ClpS is a bacterial adapter protein that delivers substrates to the ATP-dependent Clp protease. The site considered here is a helical surface where aromatic and aliphatic side chains lie among several acidic ones, and the binder is a nanobody.

The target sequence is: MSSCTSCEVKDQTNTAQLPEWGKRYKVILLNDDVTTMDFVVMILLDVFLKSFDDAVELMFQIHYEGMGIAGVYVKEIAEAKQEQVRQLAAAAGFPLRCTLMQE

The starting nanobody is: QVQLQESGGGLVQPGGSLRLSCAASGDIDSKVPMGWYRQAPGHQRELVAVKVDEDTALYTESVKGRFTISRDNARKMVYLQMNSLKPEDTAVYYCNALLYSRSDGEFSLYHYWGQGTQVTVSS

Computed backbone of the complex, before any changes:
């Protein structure tokens, strides 16, 4: 039997074993009582590249609902965004939390 | 219900100034964010400025340093002082209130709008 017709060839369309690079993660910002609203907007503009209108709307959602999804990315990019938020918040002295959740 | 009434628009030369006023009435308190949007012909309505709390206002980049939003909670008024006006500031300006509602576990943000006031910057 040729290798192409044998049981040994793995099909790249096997959905039960999707590659990790195909999975996406929500980057979630959590509300707190210390981080200022203008800082949250700056994060949304600079890290997540939101338009001004969208950044302000999402900032209010985070404030009132307690959380908001800042973006959805493949794992490596989502982790980079999370780390960037952590570094900026730490530098500004804010406890802003950023978590990841698989979509 | 919230009603918003703008005033203070008009025709002004480039470099001029205008002060827009918005009177709010109805079920609105000092914690309701209020702001100004504008819409030029052929464009989407865009946020210009919002007063997020007593100490904090946010501005779109093109108006920073020229426009100042202020709020008088006792009189339920919000103002937009527009200085150094440019032709690209020509638009209908809308007062806006953004109300948060959580009912039966569902979150909603509602925009309330005034009817708008025309600002025209032209020589």
């Amino acid at each position: 039997m040729s290798s192409c017709t044998s049981c040994e060839v793995k099909d790249q369309t096997n959905t039960a074993q999707l590659p990790e690079w195909g999975k996406r993660y929500k980057v979630i910002l959590l509300n707190d009582d210390v981080t200022t609203m203008d800082f949250v907007v700056m994060i949304l503009l600079d890290v997540f590249l939101k338009s001004f209108d969208d950044a302000v709307e999402l900032m209010f959602q985070i404030h009132y609902e307690g959380m908001g999804i800042a973006g959805v990315y493949v794992k490596e990019i989502a982790e980079a965004k999370q780390e960037q938020v952590r570094q900026l918040a730490a530098a500004a002295g804010f406890p802003l939390r950023c978590t990841l959740m698989q979509e | 219900q919230v009603q918003l009434q703008e005033s203070g628009g008009g025709l002004v030369q480039p470099g001029g100034s205008l002060r827009l006023s918005c009177a709010a009435s109805g079920d609105i308190d000092s914690k309701v964010p209020m702001g100004w949007y504008r819409q030029a012909p052929g464009h989407q309505r865009e946020l210009v400025a919002v007063k997020v709390d007593e100490d904090t206002a946010l501005y779109t980049e093109s108006v920073k340093g020229r426009f100042t939003i202020s709020r008088d909670n006792a009189r339920k008024m919000v103002y937009l002082q527009m200085n150094s006006l440019k032709p690209e500031d020509t638009a209908v300006y809308y007062c806006n209130a953004l109300l948060y509602s959580r009912s039966d576990g569902e979150f909603s943000l509602y925009h309330y709008w005034g009817q708008g006031t025309q600002v025209t910057v032209s020589s």

Residues are numbered sequentially along each chain, without an antibody numbering scheme. Every structure and outcome reflects how a predictive model sees the interface, and none comes from an experiment.

At the start, the nanobody's Pro33, Val50, Val52 and Leu98 gather around the target's Phe60, while its Leu47, Leu58 and Thr60 meet the target's Phe52. CDR3 also reaches Glu57, Gln61, Tyr64 and Glu65 of ClpS. Each mutant is made from the running best, initially this design, and compared with it.

The first mutant changes proline 33 to alanine in CDR1, and predicted binding is much weaker. Alanine still touches the target's Phe60, as proline does, so the contacts alone do not explain the loss. The proline ring may fit that aromatic side chain more fully, or its restricted backbone may hold the loop in a useful shape.

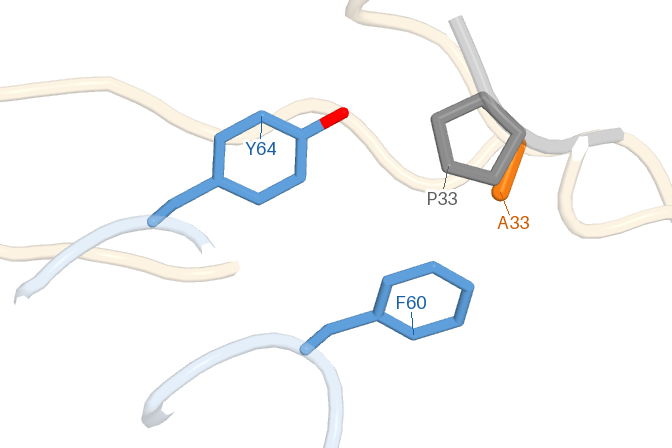
Proline 33 to alanine near the target's Phe60 and Tyr64, with the old side chain gray, the new one orange and target residues blue. Only one of the repeated predictions is pictured each time, with dashes for its possible hydrogen bonds; some don't hold up in repeat predictions, and the text doesn't count them.

With leucine 58 to tyrosine in CDR2, predicted affinity falls sharply. Leucine lies against Asp38, Val41 and Phe52 of ClpS, whereas the mutant cannot be placed on the target with confidence. Its contacts are therefore unknown, but a plausible reading is that a long, rigid ring with a polar tip fits poorly where leucine's nonpolar branch sits.

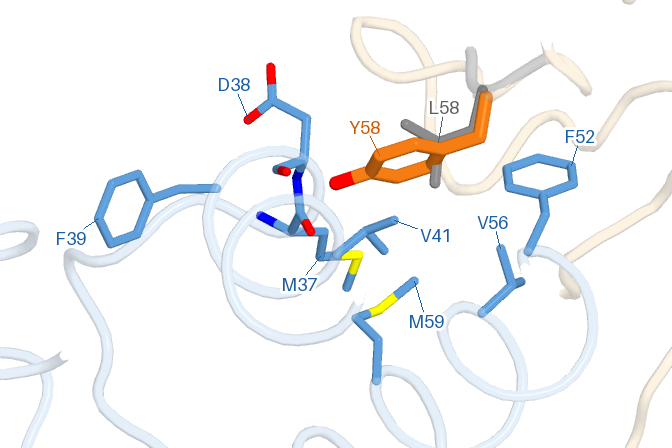
Leucine 58 to tyrosine, laid onto the earlier design's pose, among target residues including Asp38, Val41 and Phe52.

In CDR3, phenylalanine 107 to arginine makes predicted binding stronger. Phenylalanine rests on the target's Gln61 and Glu65, and arginine keeps only the Glu65 contact. Its neighbors gain, however: the binder's Tyr100 now reaches Glu65, and its Leu109 meets Phe60 and Tyr64. A positive side chain probably suits this acidic edge, although no salt bridge appears, and closer seating of the loop may contribute. This mutant becomes the running best.

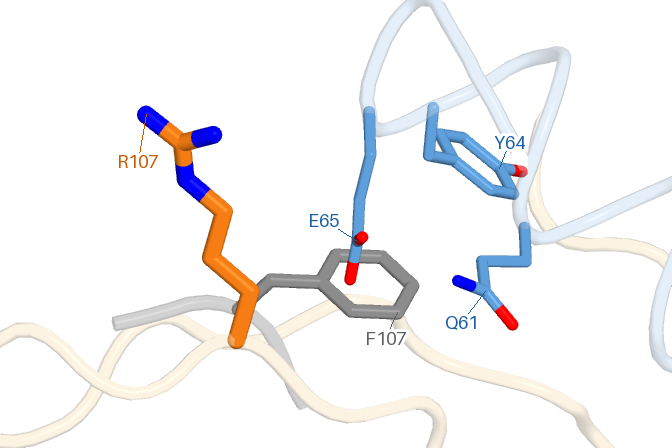
Phenylalanine 107 to arginine beside the target's Gln61, Tyr64 and Glu65.

Changing tyrosine 100 to phenylalanine, also in CDR3, leaves predicted affinity about the same. The ring contacts the target's Tyr64 and Glu65 with or without its hydroxyl, which suggests that this group adds little. Elsewhere, the binder's Pro33 gains a contact with Tyr64 and its Leu58 loses one with Val41. The mutation is not kept.

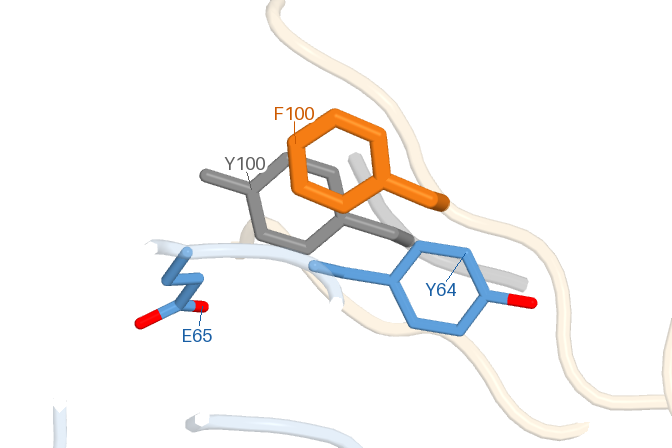
Tyrosine 100 to phenylalanine, with Tyr64 and Glu65 of the target.

The CDR2 mutation threonine 56 to isoleucine makes no appreciable difference to predicted binding. Threonine has no lasting contact with ClpS, while isoleucine reaches the target's Asp38. A hydrocarbon side chain offers a carboxylate neither a hydrogen bond nor an opposite charge, which may be why the added contact brings no benefit. Threonine stays.

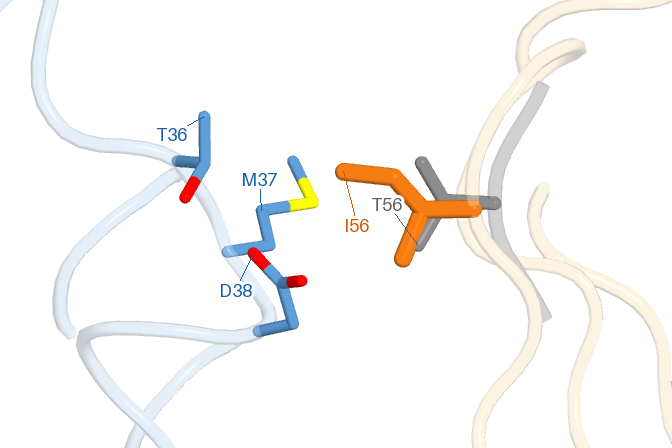
Threonine 56 to isoleucine near the target's Thr36, Met37 and Asp38.

When the mutation is tyrosine 59 to tryptophan, in the same loop, predicted affinity falls. Both rings only graze the target's Phe52. The neighboring binder residue Leu58 loses contact with Val41, but that also happens without penalty in the Phe100 mutant. The contacts thus give no clear cause, though the bulkier ring may disturb its surroundings in the nanobody.

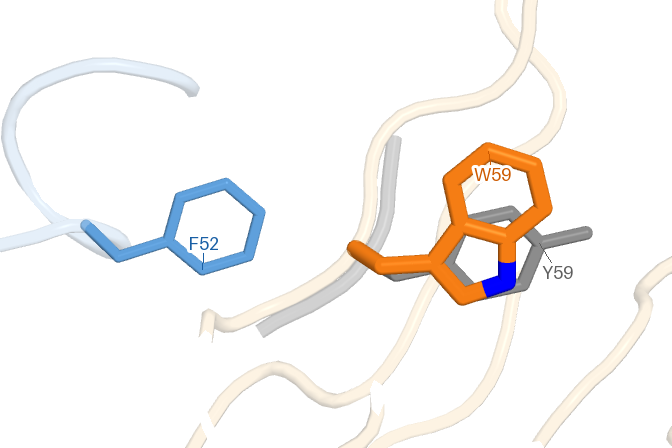
Tyrosine 59 to tryptophan, shown with Phe52 of the target.

Predicted binding holds steady with leucine 109 to arginine in CDR3. Leucine lies against the target's Phe60, Gln61 and Tyr64. Arginine keeps Gln61 and forms a salt bridge with Glu57, but gives up both aromatic partners, and the binder's Leu58 again parts from Val41. The new charge pair seems only to offset the lost packing, and the running best retains leucine.

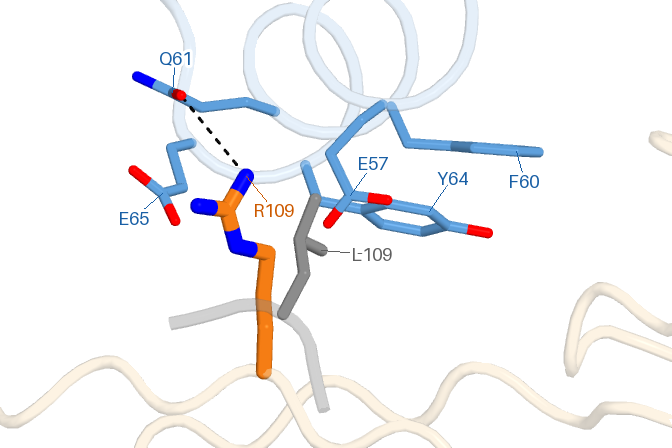
Leucine 109 to arginine among the target's Glu57, Phe60, Gln61, Tyr64 and Glu65.

Mutating arginine 107 to tyrosine gives weaker predicted binding. Either side chain touches the target's Glu65, so the difference probably lies in the chemistry of that contact. Like the original phenylalanine, tyrosine is an uncharged aromatic residue and lacks arginine's electrostatic attraction to glutamate. Arginine is carried forward.

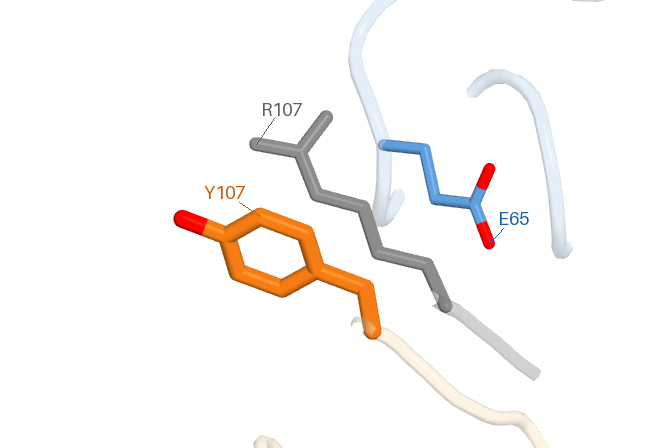
Arginine 107 to tyrosine next to the target's Glu65.

Back in CDR2, tyrosine 59 to alanine leaves predicted affinity essentially unchanged. Alanine, like tyrosine, has only a glancing contact with Phe52 of ClpS. Taken with the tryptophan mutant, this suggests that the ring contributes little to recognition, even though enlarging it carries a cost. The running best keeps tyrosine.

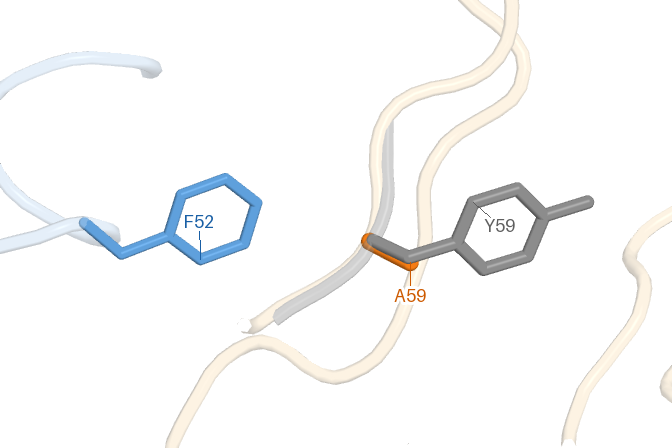
Tyrosine 59 to alanine, shown with the target's Phe52.

After the CDR3 mutation tyrosine 100 to glycine, predicted binding is much as before. Tyrosine's contacts with the target's Tyr64 and Glu65 disappear, and glycine makes no stable ones in their place. A side chain can evidently lie in the modelled interface without supplying much of its strength. With nothing gained, the mutation is set aside.

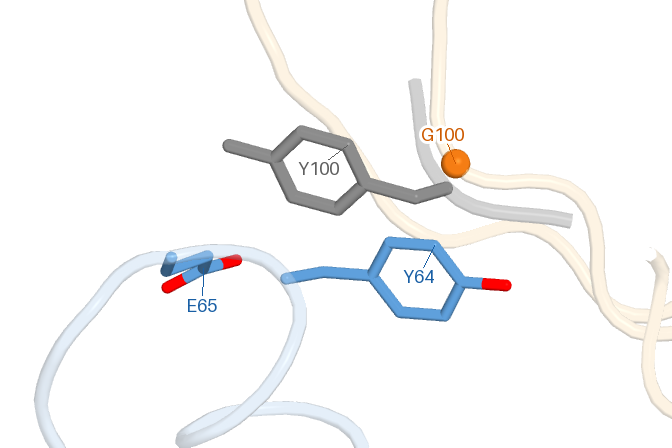
Tyrosine 100 to glycine near Tyr64 and Glu65 of the target.

Predicted affinity falls steeply with leucine 58 to threonine in CDR2. Where leucine contacts the target's Asp38, Val41 and Phe52, the mutant yields no reliable bound arrangement. Threonine is shorter and more polar, and probably leaves this largely nonpolar patch poorly covered. Since the larger tyrosine also fares badly, the position appears to need both leucine's size and its hydrophobic character.

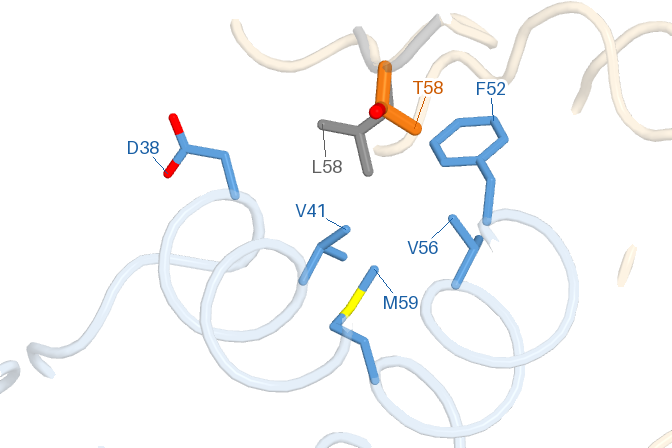
Leucine 58 to threonine, superimposed on the earlier design's pose, with target residues including Asp38, Val41 and Phe52.

Another CDR2 mutation, valine 52 to glutamate, makes predicted binding far weaker. Valine nestles against Met37 and Phe60 of ClpS, and with glutamate the nanobody's placement becomes uncertain. The likely difficulty is that a carboxylate would have to shed water beside nonpolar side chains, on a target surface that is already acidic.

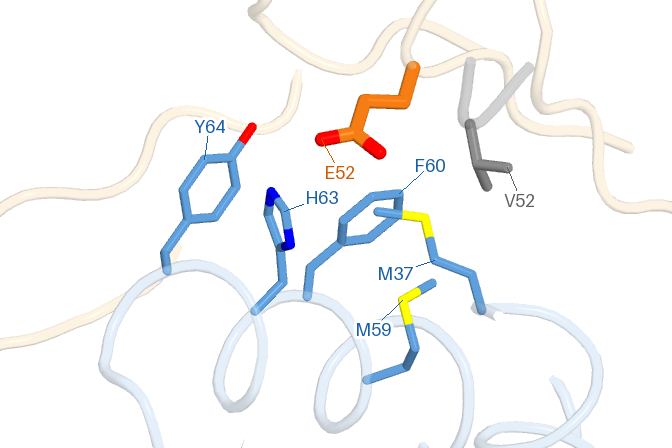
Valine 52 to glutamate, laid onto the earlier design's pose, among target residues including Met37, Met59 and Phe60.

With valine 52 to proline, predicted affinity rises. Proline keeps the same target partners, Met37 and Phe60, and the contact changes occur elsewhere. The binder's Pro33 gains Tyr64, its Arg107 forms a hydrogen bond to the backbone of Glu65, and its Leu58 loses Val41. Proline is compact and nonpolar like valine, and its ring may shape CDR2 so that the nanobody settles more favorably. This mutant, carrying Pro52 and Arg107, becomes the running best.

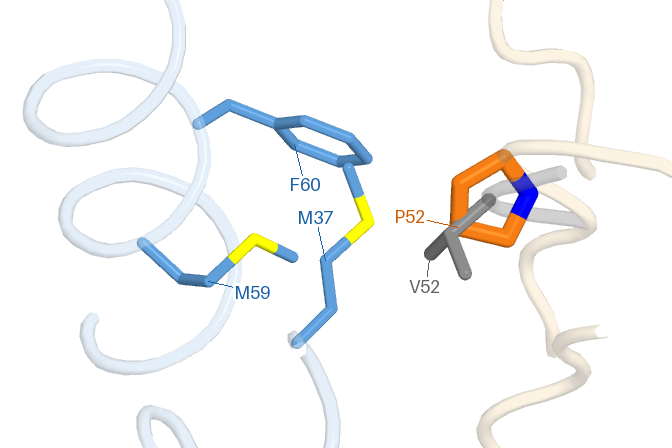
Valine 52 to proline beside the target's Met37, Met59 and Phe60.

In CDR3, arginine 107 to tryptophan weakens predicted binding. Tryptophan touches the target's Tyr64 as well as Glu65, and the hydrogen bond moves from the backbone of Glu65 to that of Tyr64. Meanwhile, the binder's Pro33 loses Tyr64 and its Leu109 loses Gln61. Phenylalanine, tyrosine and tryptophan all trail arginine here, which points to a preference for positive charge, flexibility or both.

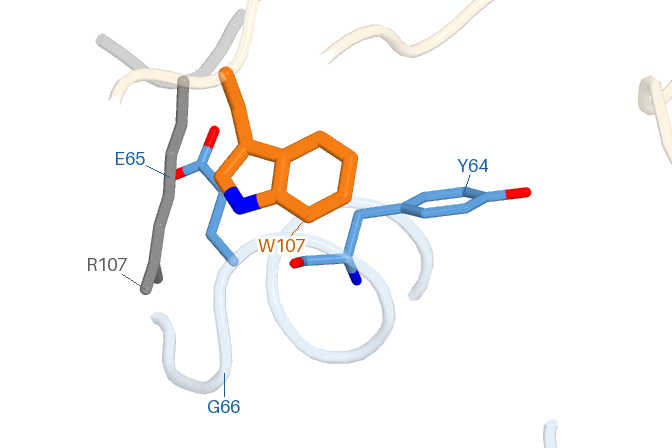
Arginine 107 to tryptophan, with Tyr64, Glu65 and Gly66 of the target.

One residue earlier in the loop, glutamate 106 to arginine has no clear effect on predicted affinity. Neither side chain makes a persistent contact with ClpS. Reversing a negative charge might be expected to help against an acidic site, but the charge apparently has to be close to a partner. The mutation is not adopted.

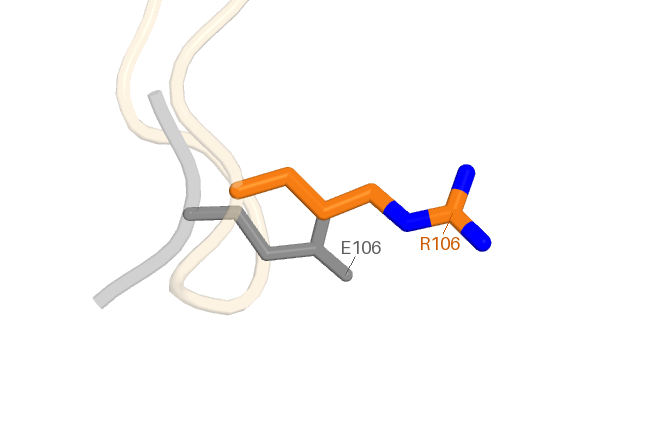
Glutamate 106 to arginine, with no target residue near enough to be drawn.

For serine 101 to glutamate, also in CDR3, predicted binding stays level. The position has no regular target partner before or after. The binder's Arg107 loses its hydrogen bond to the backbone of Glu65 without evident cost, so that bond alone is unlikely to explain the benefit of Pro52. Serine remains.

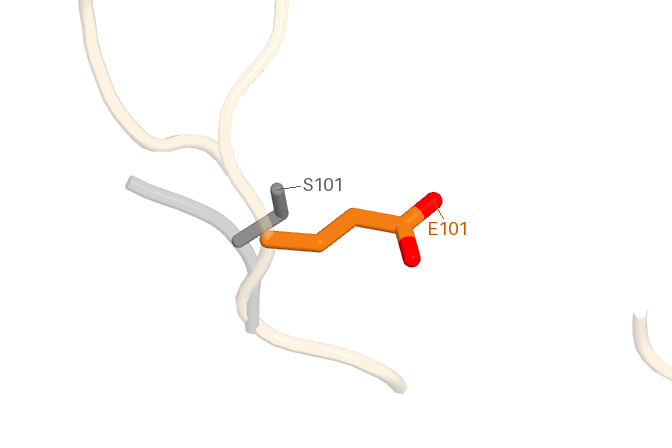
Serine 101 to glutamate, with no target residue within drawing range.

The best design overall carries two mutations, valine 52 to proline and phenylalanine 107 to arginine. Its predicted binding is stronger than that of the starting nanobody, and its interface is modelled with confidence.

Its sequence is: QVQLQESGGGLVQPGGSLRLSCAASGDIDSKVPMGWYRQAPGHQRELVAVKPDEDTALYTESVKGRFTISRDNARKMVYLQMNSLKPEDTAVYYCNALLYSRSDGERSLYHYWGQGTQVTVSS

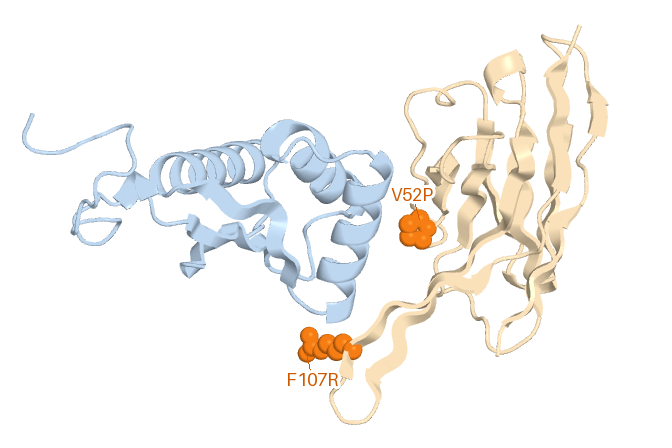
The whole final complex, with ClpS pale blue, the nanobody pale orange and its changed side chains, Pro52 and Arg107, as orange spheres.

Against ClpS, the predictions favor closely fitted nonpolar side chains around the target's Phe60 and Phe52. In the binder, this means proline over alanine at position 33, a compact nonpolar residue at 52, with proline ahead of valine, and leucine at 58. The binder's Leu47, Val50, Thr60 and Leu98 complete this packing, and hydrogen bonds link its Leu47 backbone to the target's Asp53 and its His111 to Glu57, though no mutant tests these residues.

At the acidic edge, the predictions favor arginine at binder position 107, beside the target's Glu65. Position 109 accepts either leucine for packing or arginine for a salt bridge. The rings at 59 and 100 appear dispensable, and the mutations tried at 56, 101 and 106 make little difference. The changes to avoid are an aromatic residue at 107, tryptophan at 59 and, above all, disturbance of the nonpolar center by alanine at 33, a negative charge at 52, or a bulkier or more polar side chain at 58.